# Replacing residues in a nanobody against cytochrome b-c1 complex subunit 7

Our target was cytochrome b-c1 complex subunit 7 from oysters (Ostreidae): MAKAVANRSLSYKIKRWMYYKSYFPSLGLWRDDMLRETPFLKEALKRCPREDLEARNYRIARATVLFNNRIQLPEDQWTKLDEDRLYLTPIMKQIQKEVKEREEYEKSK

Our starting nanobody, numbered sequentially along the chain, was: QLQLVESGGGLVQAGGSMRLSCAASRNIDDLPVGWHRQAPGKQRELVAKIYRVLLNYADSVKGRFTISRDNTKNTVYLQMNSLKVEDTAVYYCAAYELFDDELYWGQGTQVTVSS

Folding the sequences together gives this model.
Amino acid sequence: MAKAVANRSLSYKIKRWMYYKSYFPSLGLWRDDMLRETPFLKEALKRCPREDLEARNYRIARATVLFNNRIQLPEDQWTKLDEDRLYLTPIMKQIQKEVKEREEYEKSK
Amino acid sequence: QLQLVESGGGLVQAGGSMRLSCAASRNIDDLPVGWHRQAPGKQRELVAKIYRVLLNYADSVKGRFTISRDNTKNTVYLQMNSLKVEDTAVYYCAAYELFDDELYWGQGTQVTVSS
Repeated sequence: MAKAVANRSLSYKIKRWMYYKSYFPSLGLWRDDMLRETPFLKEALKRCPREDLEARNYRIARATVLFNNRIQLPEDQWTKLDEDRLYLTPIMKQIQKEVKEREEYEKSK
Repeated sequence: QLQLVESGGGLVQAGGSMRLSCAASRNIDDLPVGWHRQAPGKQRELVAKIYRVLLNYADSVKGRFTISRDNTKNTVYLQMNSLKVEDTAVYYCAAYELFDDELYWGQGTQVTVSS
């Protein structure tokens, strides 16, 4: 609905602006490409679909080359907020939930 | 969940200076954080943004306002110099949590610049 989109448009426009001014989209990175290496991330990568892993590997490799050469993609090729899917974050949250539930079960015995 | 609390607003004479603070309930070092303002009858507009070493300013405040961060206090500041009557507005702090895709706002602090 145009009305619902208009009501979110200010917050969305601000999010979009903050996103594009954060440098990483100019290197073609997605938000979840920047997650730090932790045991939770290592487990999430094992559960992650193969096509997402292959795309992640490509994006990180490309970004490394761009960064090392101090260049950016042409602006029309920057990562778009609407195309940036959080492909690891929900898996990491599920793993954290499973660990919490296991710990609570063990305490209740 | 992230809570933001703005402070430091008030009444100041034109040409004066004022410093706003945005205190966060947890670490915000890796988040884009910005100041926005809304004058009566106008839309909320960007003033300044900080993300790591990257700084951005609206043209209307460039050279007069400086955004900065103290990571040890989870606080972002807006130093406002050479204030003009048109800078009168409610100033809001906003932080974009990239990994939950949420924009968090404070409740705002009033800045009134008298001539």

Every structure and binding effect described here came from computation, and none was measured.

## Aspartate 101 to asparagine

We began in CDR3 with aspartate 101 to asparagine, which brought a large loss in predicted affinity. The aspartate had formed salt bridges with the target's Lys15 and Arg31, and its backbone had hydrogen-bonded to Lys15. Asparagine has a similar shape but no charge, so losing those bridges probably contributed. The variant could not be placed reliably on the target.

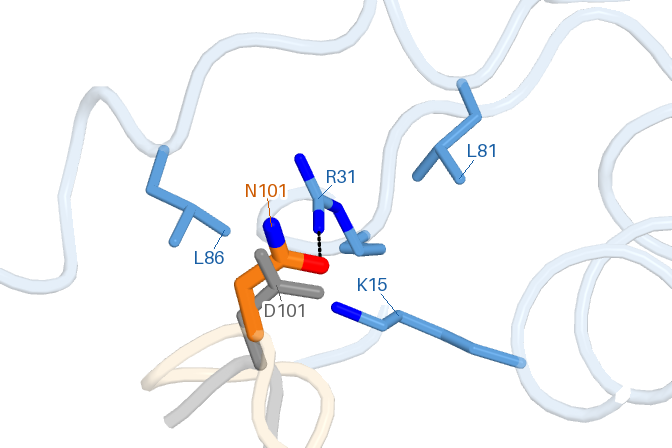
Aspartate 101 (gray) to asparagine (orange), with target residues Lys15, Arg31, Leu81 and Leu86 in blue. Dashes in these pictures mark polar contacts in a single prediction; the text follows the consensus of the predictions, so the two can differ.

## Tyrosine 96 to leucine

With tyrosine 96 to leucine, the nanobody was predicted to bind far less tightly. This CDR3 tyrosine had rested against the target's Lys15, Met18 and Tyr19 and hydrogen-bonded to Arg31. Leucine offers neither a broad ring nor a hydroxyl, which may be why no dependable complex emerged.

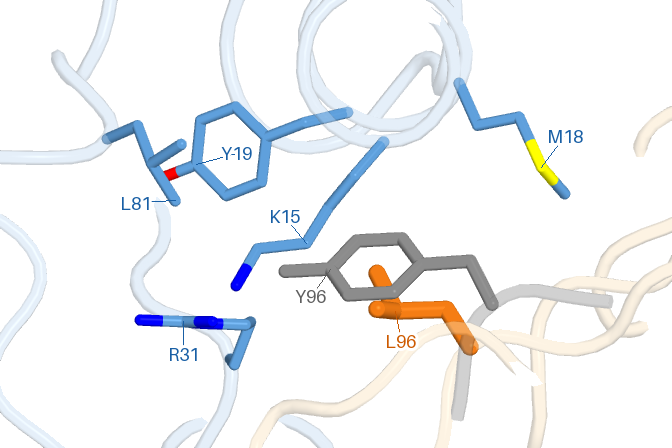
Tyrosine 96 to leucine, with the target's Lys15, Met18, Tyr19, Arg31 and Leu81.

## Tyrosine 51 to isoleucine and leucine 103 to asparagine

Pairing tyrosine 51 to isoleucine with leucine 103 to asparagine seemed to hurt modelled binding badly. Tyr51 in CDR2 had touched the target's Ser22, while Leu103 in CDR3 had covered its Ser11, Ile14 and Lys15. Either replacement could have removed useful nonpolar surface, but the resulting structure was uncertain and we could not separate their effects.

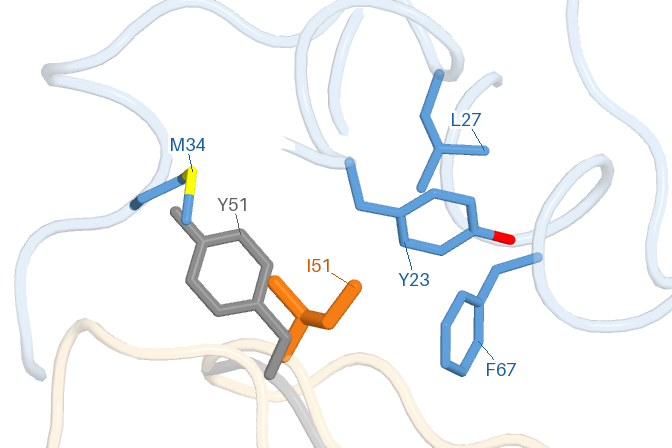
Tyrosine 51 to isoleucine, with the old binder laid onto the new pose, and the target's Tyr23, Leu27, Met34 and Phe67.

## Leucine 54 to phenylalanine and alanine 94 to leucine

In the variant combining leucine 54 to phenylalanine with alanine 94 to leucine, predicted recognition of the target was better. In CDR2, Phe54 kept the contact with the target's Tyr23, now between two aromatic residues, but gave up Ser22. In CDR3, Leu94 packed against the target's Met18, which alanine had only grazed.

Elsewhere, the binder's Arg52 gained a hydrogen bond to the target's Met34 backbone, while the binder's Pro32 and His36 lost packing. Fuller hydrophobic contact plausibly helped, though neither replacement could claim the gain alone. We carried both forward as the working design.

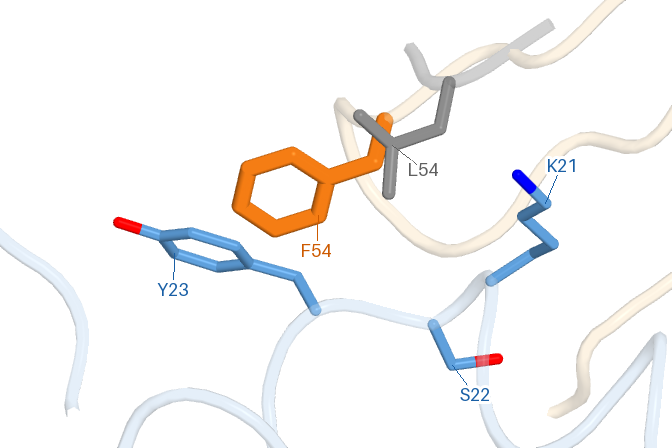
Leucine 54 to phenylalanine, with the target's Lys21, Ser22 and Tyr23.

## Aspartate 30 to tyrosine

After aspartate 30 to tyrosine, the modelled grip neither tightened nor loosened appreciably. The CDR1 aspartate had made a salt bridge with Arg36 in a target loop, whereas tyrosine merely brushed it. The binder's Arg52 also lost its hydrogen bond. Apparently this salt bridge was dispensable, and the working design stayed unchanged.

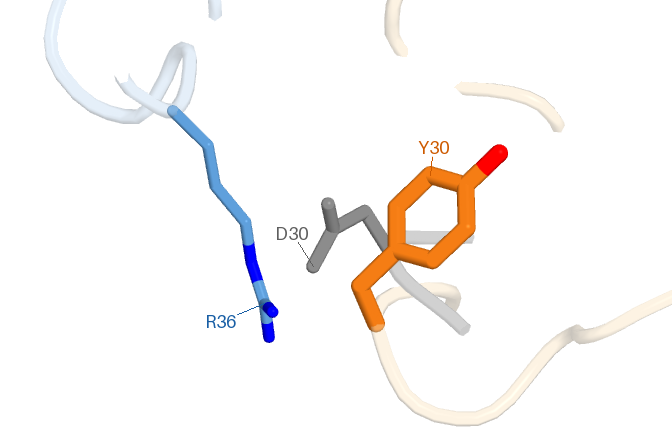
Aspartate 30 to tyrosine, with the target's Arg36.

## Proline 32 to serine

Introducing proline 32 to serine into CDR1 left predicted affinity about the same. Both small side chains only skimmed the target's Met18 and Ser22, so there was probably little to lose. The binder's Lys49 gained a hydrogen bond and its Asp100 lost a salt bridge. We kept proline.

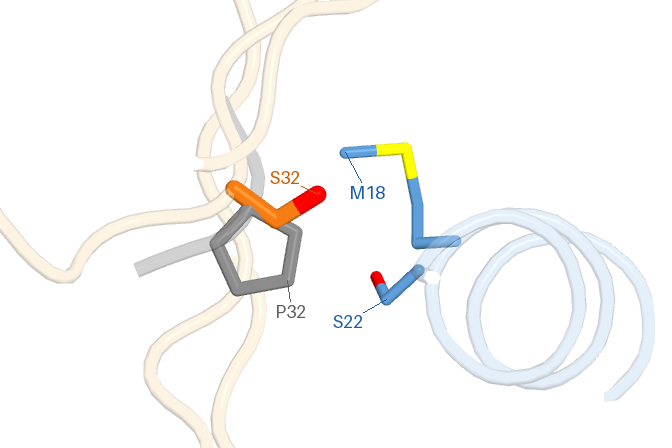
Proline 32 to serine, with the target's Met18 and Ser22.

## Arginine 52 to isoleucine

Arginine 52 to isoleucine, in CDR2, gave a loss in computed affinity. You might have expected relief, since arginine had sat near the target's positively charged Arg36. But it had also hydrogen-bonded to the target's Met34 backbone, and isoleucine made no lasting contact. The binder's Asp30 and Phe99 lost some packing too, so the combined losses seemed to outweigh any repulsion removed.

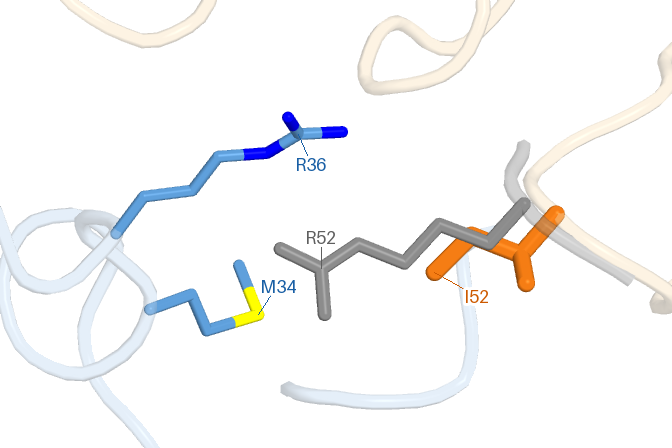
Arginine 52 to isoleucine, with the target's Met34 and Arg36.

## Phenylalanine 99 to aspartate

The phenylalanine 99 to aspartate variant was predicted to bind much less tightly than the working design. This CDR3 ring had lain against the target's Arg31, Asp32 and Leu35. No trustworthy structure emerged, but aspartate would plausibly forfeit that packing and bring a negative charge close to the target's Asp32.

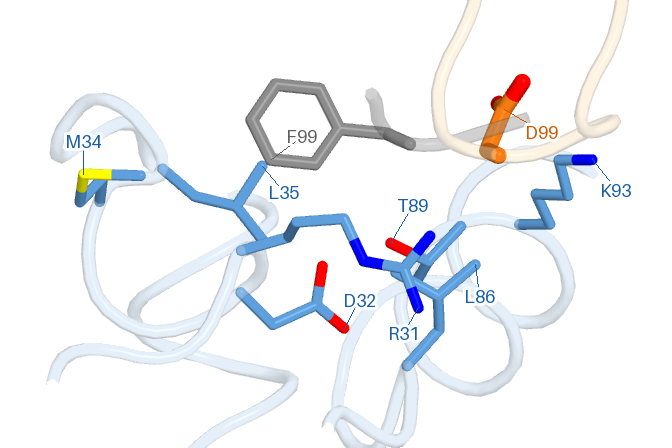
Phenylalanine 99 to aspartate, with target residues including Arg31, Asp32, Met34 and Leu35.

## Asparagine 56 to tyrosine

Asparagine 56 to tyrosine, in CDR2, appeared to hurt predicted binding. Both residues leaned on the target's Lys21, so the larger ring found no new partner. The binder's Lys49 lost its packing against the target's Trp17, but other contacts appeared, leaving no clear explanation.

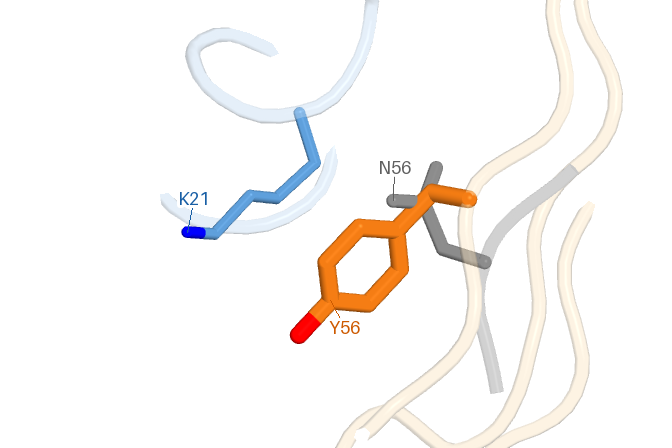
Asparagine 56 to tyrosine, with the target's Lys21.

## Tyrosine 51 to tryptophan and asparagine 56 to arginine

With tyrosine 51 to tryptophan and asparagine 56 to arginine together in CDR2, computed recognition was far poorer. Tyr51 had fitted against the target's Ser22, Phe24 and Met34, and Asn56 against its Lys21. Tryptophan might have crowded the first site, or arginine repelled the lysine. Without a reliable structure or either replacement tried alone, we could not tell.

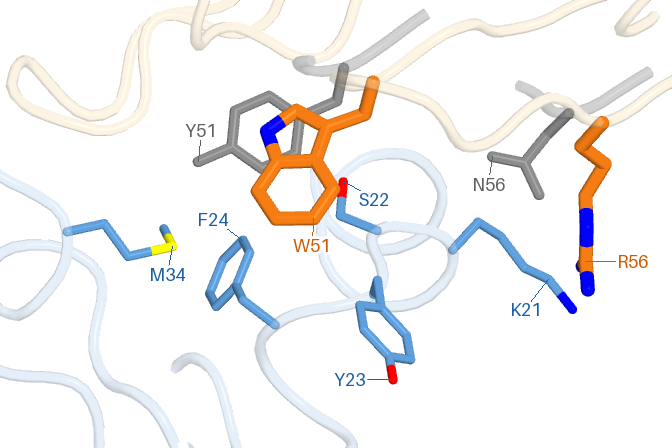
Tyrosine 51 to tryptophan and asparagine 56 to arginine, with the target's Lys21, Ser22, Tyr23, Phe24 and Met34.

## Aspartate 101 to glycine

Aspartate 101 to glycine loosened the predicted grip. Glycine preserved the backbone hydrogen bond to the target's Lys15 but lost the salt bridges to Lys15 and Arg31, and the binder's Tyr96 lost its hydrogen bond to that arginine. This again suggested that the charge mattered, although charge alone could not explain why asparagine had cost more in the starting design.

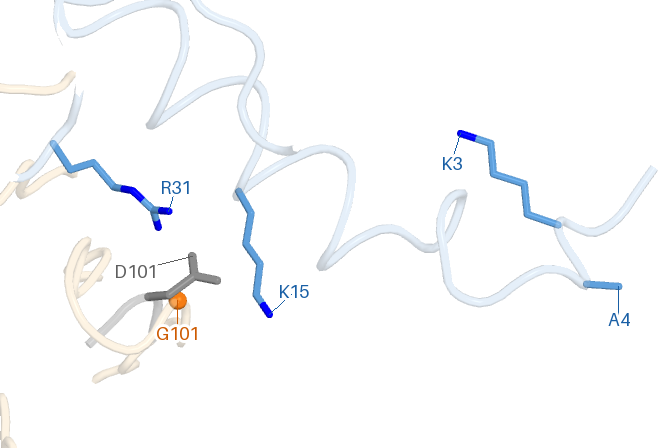
Aspartate 101 to glycine, with the target's Lys3, Ala4, Lys15 and Arg31.

## Phenylalanine 54 to leucine and phenylalanine 99 to aspartate

Introducing phenylalanine 54 to leucine alongside phenylalanine 99 to aspartate sharply decreased predicted affinity. The binder gave up one ring against the target's Tyr23 and another against its Arg31, Asp32 and Leu35, and its placement became uncertain. Aspartate at 99 had already been very damaging alone, so we learned little about position 54.

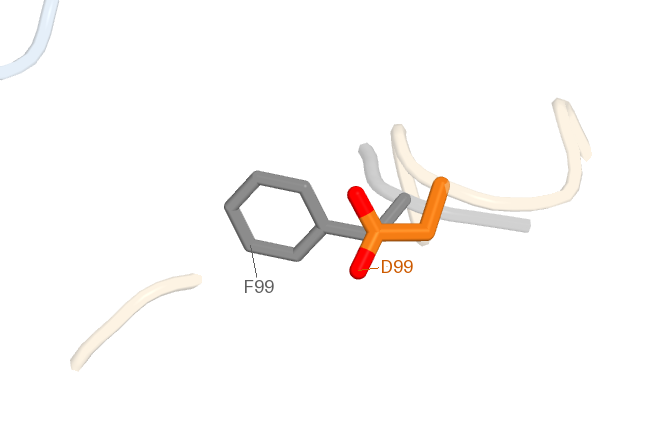
Phenylalanine 99 to aspartate, with the old binder laid onto the new pose and no target residue close enough to draw.

## Leucine 98 to arginine

Leucine 98 to arginine produced a large loss in modelled affinity. This CDR3 leucine had nestled against the target's Phe24 and Arg31. The variant had no convincing binding arrangement, perhaps because it traded hydrophobic packing for a positive charge beside another arginine.

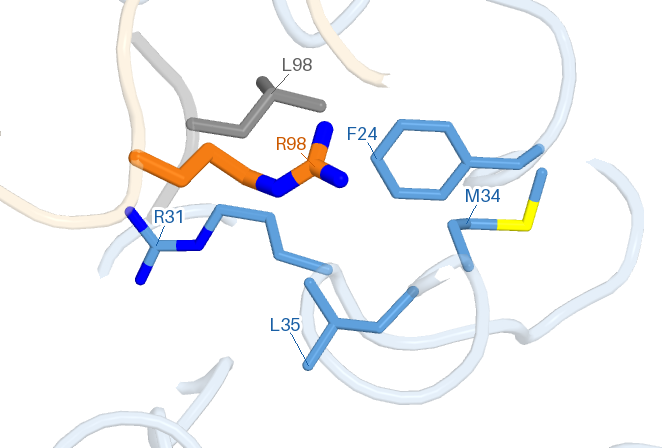
Leucine 98 to arginine, with the target's Phe24, Arg31, Met34 and Leu35.

## Proline 32 to valine and aspartate 100 to tryptophan

The variant carrying proline 32 to valine and aspartate 100 to tryptophan was predicted to bind less tightly. Valine reached the target's Met18, although the binder's Leu94 lost that contact. In CDR3, tryptophan replaced a salt bridge to the target's Lys93 with simple packing. Losing the charge may have contributed, but neither replacement was tested separately.

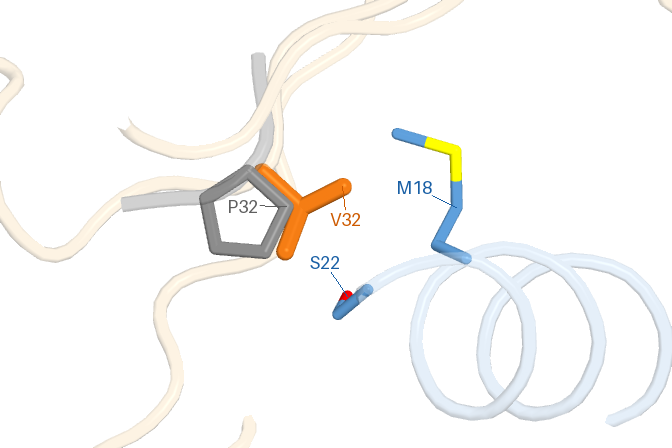
Proline 32 to valine, with the target's Met18 and Ser22.

## Proline 32 to leucine

Proline 32 to leucine seemed to help predicted binding. Where proline had scarcely reached the target's Met18 and Ser22, leucine packed against both. The binder's Lys49 also exchanged its hydrogen bond to the target's Lys21 backbone for bonds to the backbone of Trp17, Met18 and Tyr20.

Since serine had changed little, the benefit probably came from leucine's longer nonpolar side chain more than from removing proline. Leu32 joined the working design.

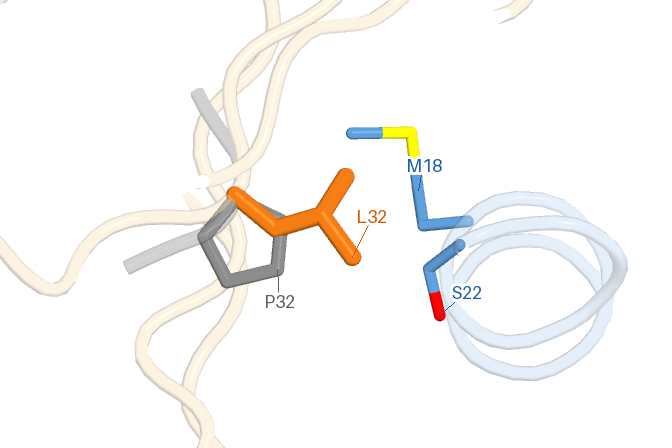
Proline 32 to leucine, with the target's Met18 and Ser22.

## Leucine 32 to proline and leucine 98 to isoleucine

With leucine 32 to proline and leucine 98 to isoleucine, predicted recognition was far poorer. Leu32 had contacted the target's Met18 and Ser22, and Leu98 its Phe24 and Arg31, but now the complex could not be modelled reliably. The previous working design had managed with proline, which pointed to Ile98 as the larger problem. Its branch nearer the backbone may have spoiled the fit.

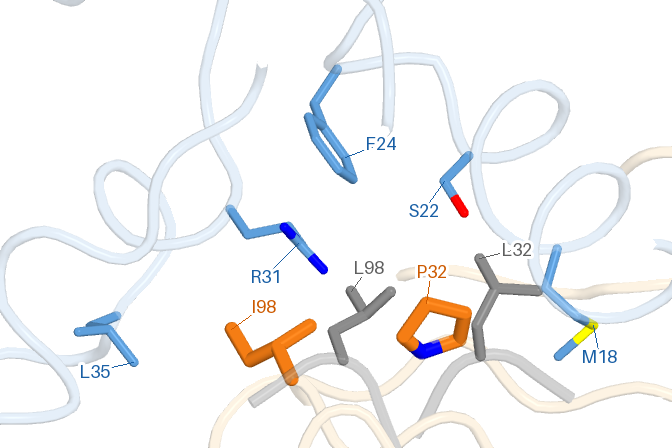
Leucine 98 to isoleucine and leucine 32 to proline, with the target's Met18, Ser22, Phe24, Arg31 and Leu35.

## Leucine 31 to tyrosine

Leucine 31 to tyrosine tightened the modelled grip, and we kept it. Neither residue touched the target steadily, so the contacts did not explain the gain. An effect on the shape of CDR1 was one possibility.

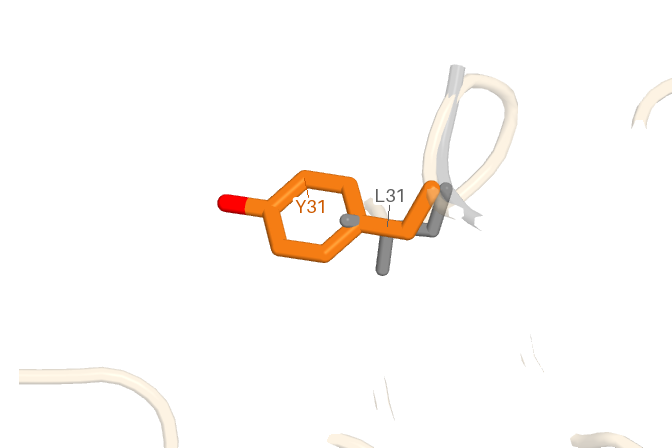
Leucine 31 to tyrosine, with no target residue close enough to draw.

## What the predictions favored

The best design combined leucine 31 to tyrosine, proline 32 to leucine, leucine 54 to phenylalanine and alanine 94 to leucine. It had a confidently modelled interface and far better predicted binding than the starting nanobody.

Its sequence was: QLQLVESGGGLVQAGGSMRLSCAASRNIDDYLVGWHRQAPGKQRELVAKIYRVFLNYADSVKGRFTISRDNTKNTVYLQMNSLKVEDTAVYYCLAYELFDDELYWGQGTQVTVSS

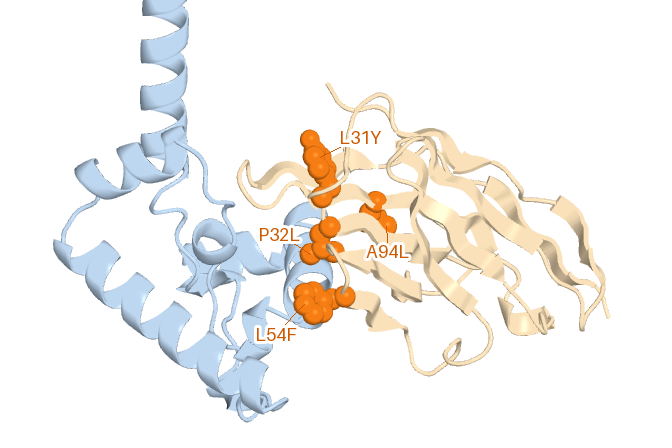
The final complex, with the target pale blue, the binder pale orange and side chains that differ from the start as orange spheres.

So what did this target want? The predictions favored a CDR3 fitted around the target's Lys15 and Arg31, with a negative charge at binder position 101, tyrosine at 96, leucine at 98 and an aromatic ring at 99. They favored hydrophobic reach toward the target's Met18 from the binder's Leu32, along with Leu94 and Phe54, which were supported only as a pair. Arginine at 52 was preferred to isoleucine, and tyrosine at 31 helped without direct contact.

The predictions argued against neutralizing position 101, putting charge into the packing at 98 or 99, enlarging Asn56, or treating isoleucine as interchangeable with Leu98. Variants that disturbed the binder's Tyr51, Asp100 or Leu103 also fared poorly, though always alongside another replacement, while position 30 tolerated tyrosine.